Biochemist: The target is a PD-(D/E)XK nuclease superfamily protein from a viral metagenome, and the binder is a nanobody, numbered sequentially.

Target: MYVNDTGFASVTEILRPFIDDRWFSDEAAERGSAIHSAAAAFLQGLFVPPLKPEWRGYFESFKKWSDIIDEVVLIEERLTDTAIGFTGQADMIIRIKGDEGYSLPDIKTGQSKLDIWMVQSAAYRHLAKTVKGIDTIRGFPVRPKPDGSGVLPVGDYARNYAKDFNDFVSALNCHKRFCKNKKEVANHG

Starting nanobody: QVQLQESGGGLVQAGGSLRLSCAASGTDQSILVMGWYRQAPGKERELVASIISGGSTNYADSVKGRFTISRDNAKNTVYLQMNSLKPEDTAVYYCAVGQYIRVGKPPEFEYWGQGTQVTVSS

Modelled complex:
């Protein structure tokens, strides 16, 4: 259960100042939320609520990509590290077919690839380890295409986790010093 | 290796309430799904309710509105609050847990408790 009464800043709130939001819109936020909810329901075998016609392709693309998944071990769970002092909601933790370890994919429906996603992924991987005891071998964005044809390539995300998490801690420290704890504005996934 | 301890069963009159508890121990791994099944004499075991660690719940139609499933992730404990009990709720109730889900399929529960009897008299 998320601890909202004490007011920990979220991963997305902490990293918000470093995101180019020229293309951000209420529609993009609504689309992201709808696709995350549809994906979570689908992974569980639950009823998937109807999507707007223009968004259905994103979900079909996600379903095609999900064929690589062997096991799902976490779905849309808020995780809070009270020692360092931040929270985040991971989309999923999975085992990819053929892998011996777990992966932490995160769904992104935006048009532009953002370098900050590596830092965001490191923060979620830290939460998975410290809160749930789950080691992950990688984190990466899942970028479903709107035409239902599958996901965009994402490059090599098997990079320096330690450097990426250090960058997150730097952002967190700046947030704590210069930004009072504010309500999360939007879930960027 | 996962051990499940149920409690809270018993005899109750129709219209009454019971609260079942089940604590899971003996694993290093996170438990994704926890749930309750029941089996009445001469009938097949049926799912009553399930809940995943992120909070999403699922209920059998026969108990919707009367039963509430919840869990405490820190204690690896699942609860079933059973209100407005009917004689047809009489069964052995089993706690069950699983560590993963296969995509698009109902949870497969890997570990099962010994069961606790619930008897609802008219």

Where is the site?

Structural biologist: It spans target strand residues D70 to E77, neighbouring I69, the helix end and loop from F42 to L46, and helical K132. Every structure and binding outcome here is predicted rather than measured.

Biochemist: What about the nanobody edits G54→R in CDR2 and G104→L in CDR3?

Structural biologist: G54 grazes target I75, E76 and E77; G104 shares a backbone hydrogen bond with target L43. The predicted effect is strongly negative. No reliable pose emerges; either site may lack room for a side chain.

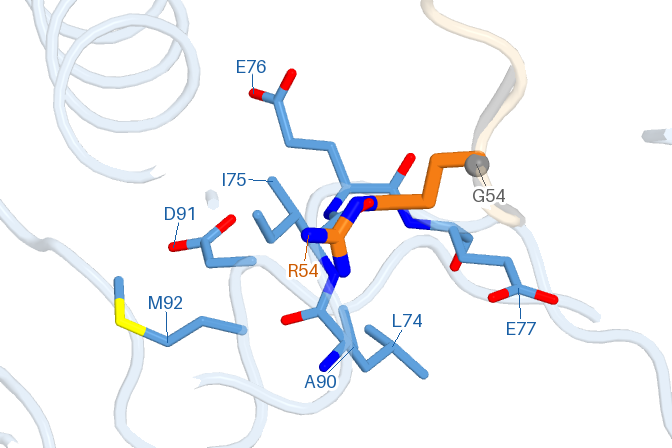
G54→R overlaid on the earlier pose near target I75 to E77, with old side chains gray, new ones orange and target residues blue. Only one of the repeated predictions is pictured each time, with dashes for its possible hydrogen bonds; the description keeps to bonds found in a majority of the models.

Biochemist: And I52→S with G54→S?

Structural biologist: In CDR2, I52 rests against target Q44 and I75, while G54 skims the strand. This mutant is expected to be a far weaker binder. Its placement is uncertain, but serine plausibly sacrifices isoleucine's hydrophobic packing.

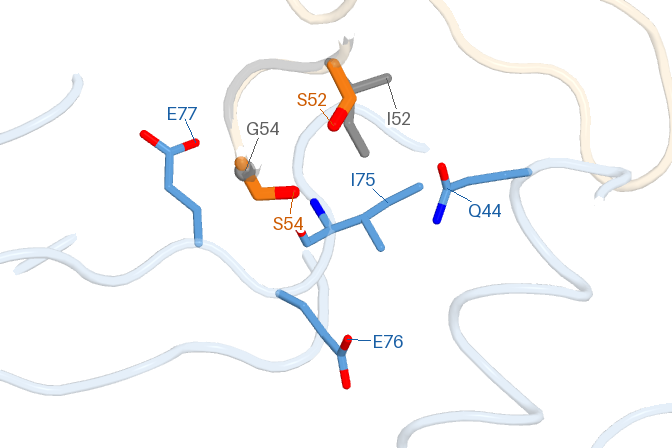
I52→S and G54→S on the earlier pose, near target Q44 and I75.

Biochemist: G54→K with I101→V?

Structural biologist: G54 borders target E76; I101, in CDR3, pairs backbones with target V72. The edits are predicted to destabilize the complex severely, leaving no convincing pose. Valine could keep that pairing, so I suspect the lysine.

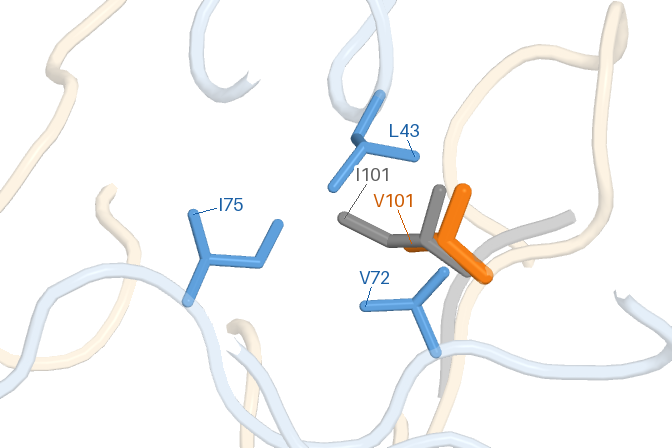
I101→V on the earlier pose, near target V72.

Biochemist: How about I101→Q and G104→Y?

Structural biologist: The originals hydrogen-bond to the target backbone at V72 and L43, respectively. The pair is predicted to be highly deleterious. New contacts are unclear, though tyrosine might crowd the helix end.

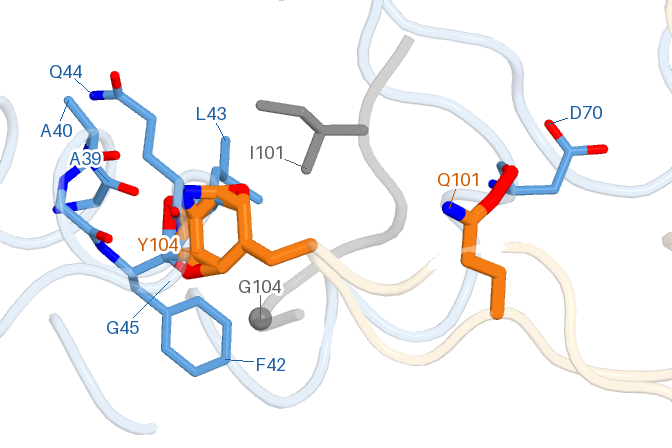
I101→Q and G104→Y near target F42 to G45.

Biochemist: L32→P in CDR1, with R102→K in CDR3?

Structural biologist: L32 leans on target V73; R102 salt-bridges target D70 and hydrogen-bonds to its backbone. A much weaker binder is expected, without a dependable pose. Proline may distort CDR1, and lysine may not reproduce arginine's bonds.

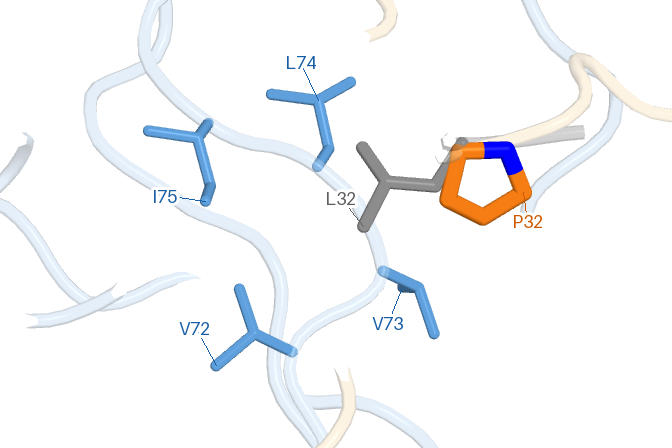
L32→P on the earlier pose, near target V73.

Biochemist: L32→F with V103→Y?

Structural biologist: L32 meets target V73, and CDR3's V103 nestles among target F42, L43 and I69. The predicted effect is sharply negative. No pose is trustworthy; perhaps tyrosine overfills that hydrophobic patch.

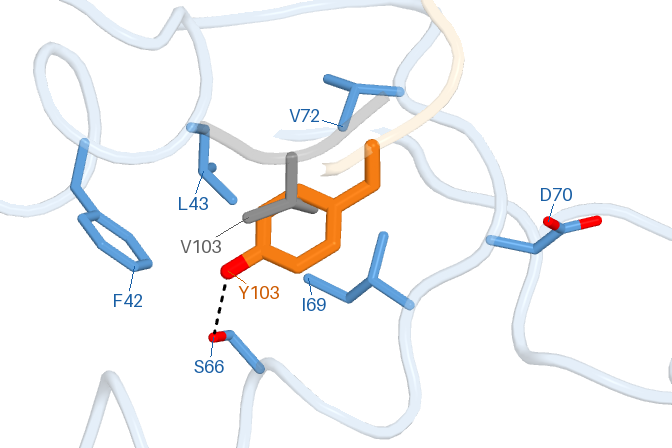
V103→Y near target F42, L43 and I69.

Biochemist: L32→F with Y100→S?

Structural biologist: L32 again meets target V73, while CDR3's Y100 lies against target E71. This is predicted to be beneficial, and replaces the starting design as the current lead. F32 covers target V72 through I75, S100 touches and hydrogen-bonds to E71, and binder I101 gains contact with target Q44. An aromatic ring probably suits that hydrophobic strand, and a hydroxyl the carboxylate, though their contributions are inseparable. V103→Y now looks the likelier problem in the previous mutant.

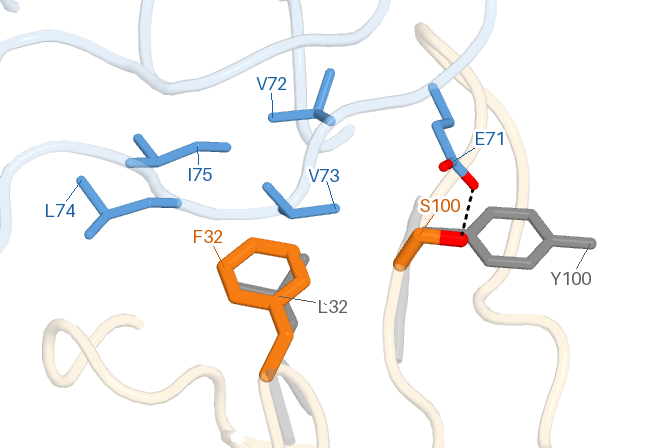
L32→F and Y100→S along target E71 to I75.

Biochemist: From there, S100→R and G104→I?

Structural biologist: S100 hydrogen-bonds to target E71, and G104 to target L43. These edits are predicted to destabilize the complex greatly, and no clear pose results. Arginine could complement E71, so losing the compact, flexible glycine seems more suspect.

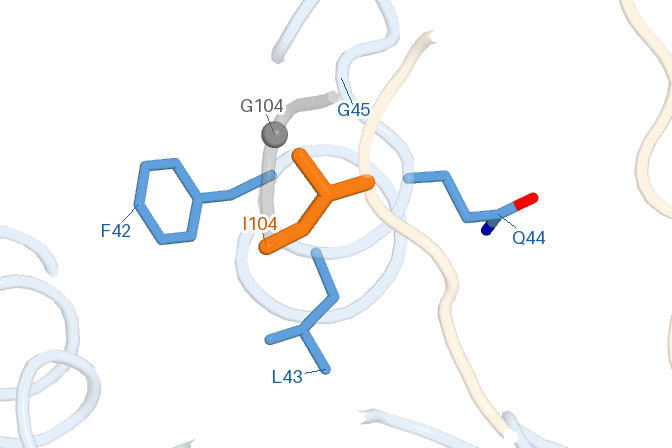
G104→I on the earlier pose, near target L43.

Biochemist: T57→Y and R102→N?

Structural biologist: CDR2's T57 brushes target L46; in the current lead, R102 only grazes target L43 and D70. The predicted effect is negative. Y57 finds no lasting contact and N102 still grazes both partners, so the contacts explain little.

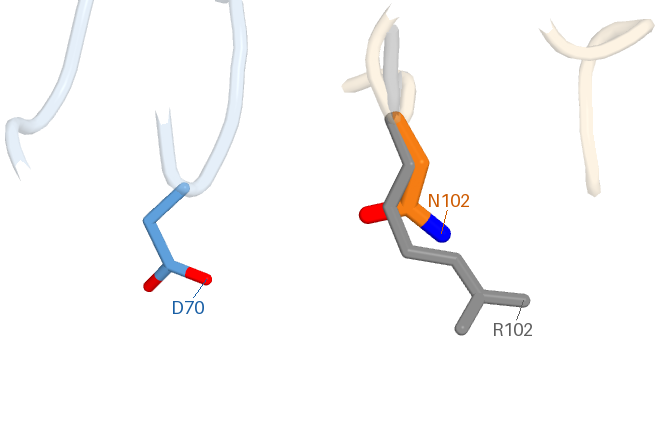
R102→N beside target D70.

Biochemist: What of S53→E with T57→W?

Structural biologist: CDR2's S53 hydrogen-bonds to target E77, and T57 skims target L46. This is expected to be a much weaker binder, with no credible pose. Glutamate may repel E77, and tryptophan's bulk could also interfere.

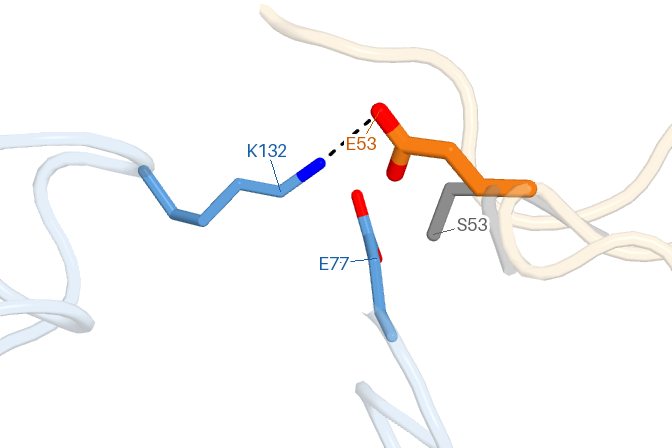
S53→E near target E77 and K132.

Biochemist: Q99→F and V103→P, both in CDR3?

Structural biologist: Q99 lightly touches target V72 and V73; V103 sits against target F42, L43 and I69. The pair is predicted to stabilize the complex, and both edits join the current lead. F99 only brushes V73, while P103 fits against I69 and V72. Proline may stiffen the loop favorably, but F99 could contribute too.

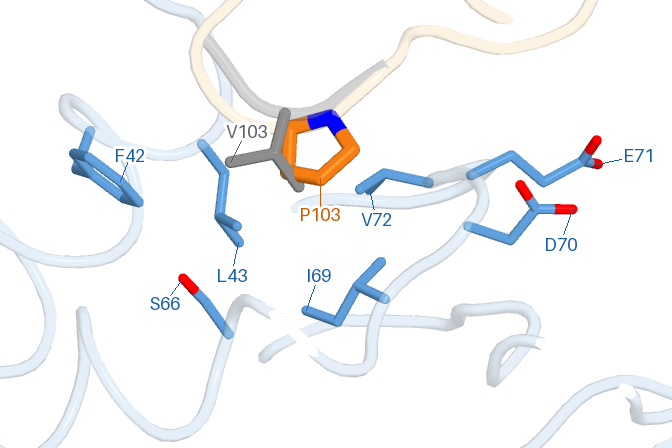
V103→P near target I69 and V72.

Biochemist: F32→Y with G54→Y?

Structural biologist: F32 covers target V73, L74 and I75; G54 grazes target I75 to E77. The mutant is predicted to be severely deleterious and cannot be placed reliably. Burying a hydroxyl at 32 or adding bulk at 54 could be responsible.

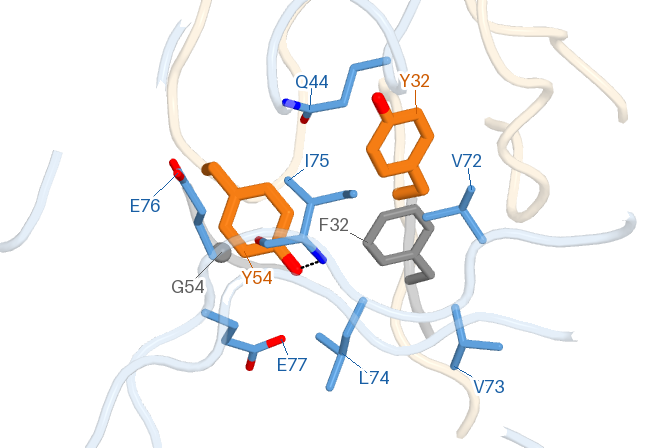
F32→Y and G54→Y along target V72 to E77.

Biochemist: D28→T and Q29→K, in CDR1?

Structural biologist: Neither original residue keeps contact with the target. The predicted effect is positive, making this the current lead. Neither replacement keeps contact either, so contacts offer no explanation. The more positive charge might suit this acidic site.

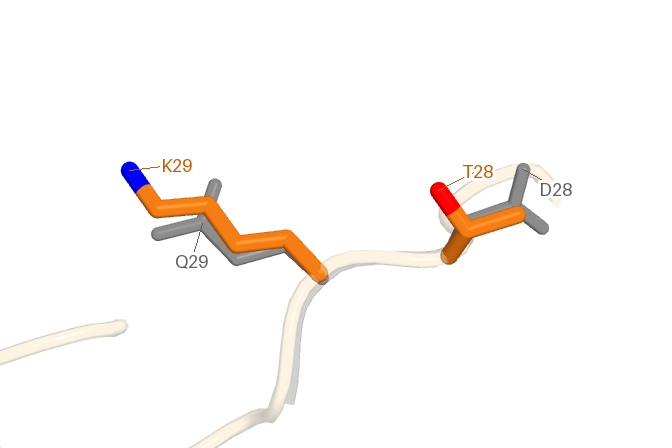
D28→T and Q29→K, with no target residue close enough to draw.

Biochemist: V33→I with S100→G?

Structural biologist: CDR1's V33 has no persistent target partner; S100 rests on target E71. The pair is predicted to be neutral, so the current lead stays. I33 remains out of steady contact, and G100 skims target E71 to V73. Binder G104 gains a backbone hydrogen bond with target F42 while binder I101 loses packing against target V72, possibly an even trade.

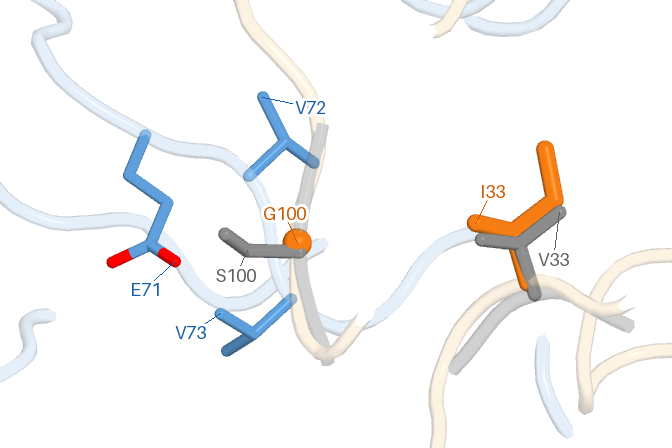
V33→I and S100→G, with target E71 to V73.

Biochemist: F32→L with G54→L?

Structural biologist: F32 spans target V73 to I75, and G54 borders target I75 to E77. A far weaker binder is expected. L32 retains only V73, L54 meets target A40 and Q44, and the nanobody shifts. Its I52 loses target I75, and its S53 and S56 lose hydrogen bonds to target E77 and Q44. Instead, I52 and S56 touch target L46, and binder S30 hydrogen-bonds to E77. Bulk at 54 plausibly displaces CDR2, while the smaller residue at 32 covers less strand.

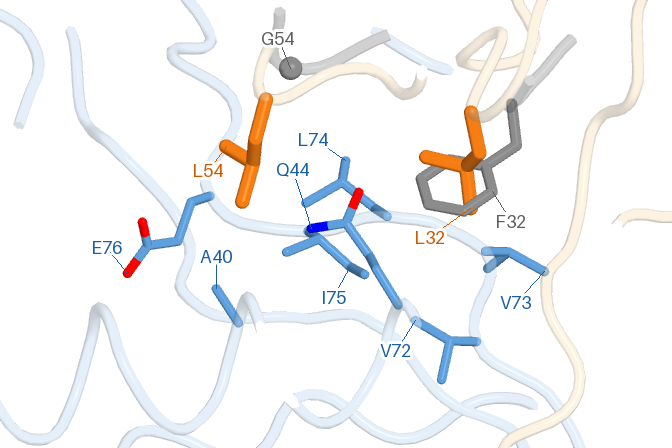
F32→L and G54→L near target A40, Q44 and V73.

Biochemist: F32→W and G104→A?

Structural biologist: F32 lies on the target's hydrophobic strand; G104 bonds to target L43. The predicted effect is heavily negative, with the pose unresolved. Tryptophan may be oversized, or even a methyl at 104 too much.

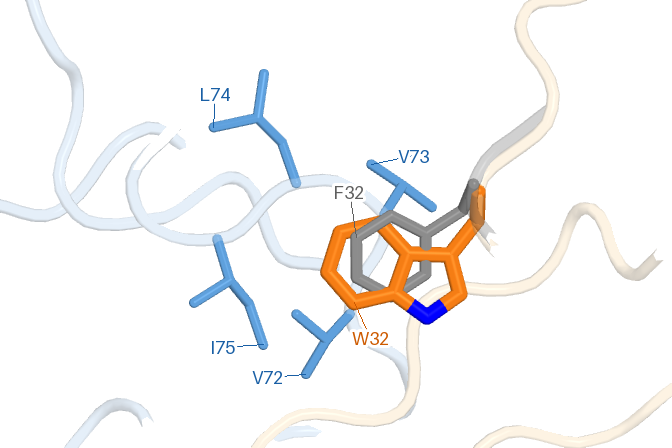
F32→W on the earlier pose, near target V72 to I75.

Biochemist: F32→R with R102→I?

Structural biologist: F32 contacts target V73 to I75; R102 brushes target L43 and D70. This is predicted to be strongly deleterious. No convincing pose appears, perhaps because charged arginine suits the hydrophobic strand poorly.

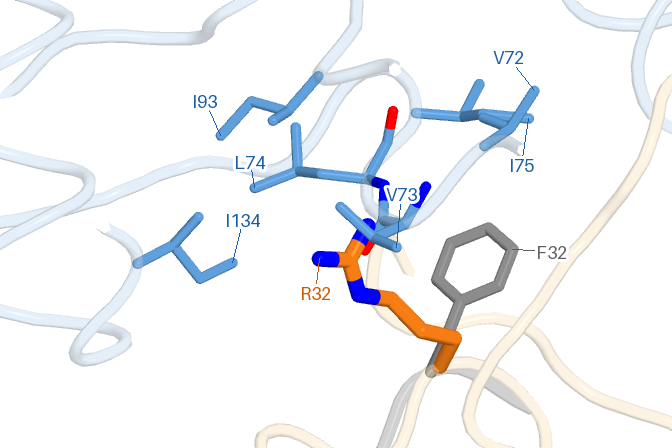
F32→R on the earlier pose, near target V73 to I75.

Biochemist: S53→R with K105→F?

Structural biologist: S53 hydrogen-bonds to target E77; CDR3's K105 skims target L43 to G45. The edits are predicted to destabilize the complex greatly, leaving its geometry uncertain. Size may matter more than charge at 53, although F105 could share the blame.

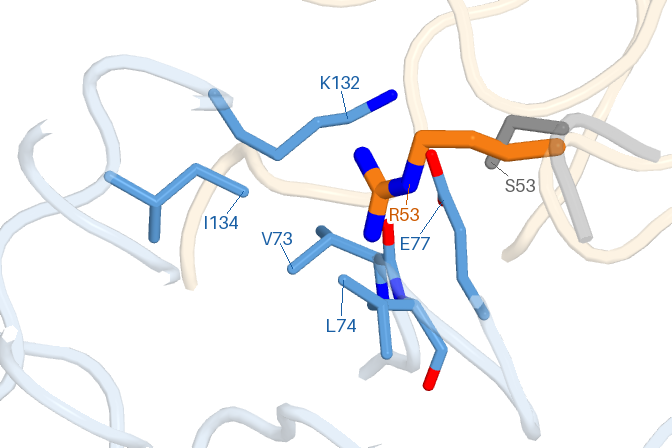
S53→R on the earlier pose, near target E77 and K132.

Biochemist: Which design comes out best overall?

Structural biologist: The one carrying D28→T, Q29→K, L32→F, Q99→F, Y100→S and V103→P. Its interface is confidently modelled, and it is expected to be a much stronger binder than the start.

Final nanobody: QVQLQESGGGLVQAGGSLRLSCAASGTTKSIFVMGWYRQAPGKERELVASIISGGSTNYADSVKGRFTISRDNAKNTVYLQMNSLKPEDTAVYYCAVGFSIRPGKPPEFEYWGQGTQVTVSS

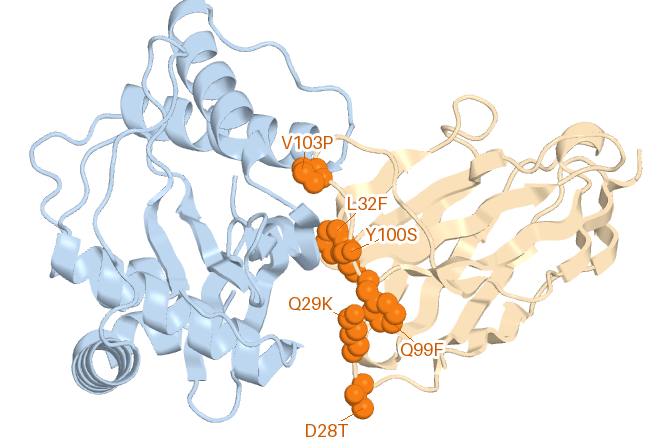
The final complex, with the target pale blue, the binder pale orange and changed side chains as orange spheres.

Biochemist: So what does this target want from a binder?

Structural biologist: The predictions favor hydrophobic packing: phenylalanine at binder position 32 against target V73 to I75, isoleucine at 52 against Q44 and I75, and compact proline at 103 against I69 and V72. Binder I101 and G104 supply backbone hydrogen bonds to target V72 and L43. Small polar residues complete the interface: binder S30, S53 and S56 hydrogen-bond to target K132, E77 and Q44, respectively, while binder N58 and S100 touch target L46 and E71.

Because the edits come in pairs, single-position rules remain inferences. Still, the predictions favor keeping glycine at binder positions 54 and 104, and avoiding long charged side chains at 53, a bulky aromatic at 103, and charge, polarity or further bulk at 32.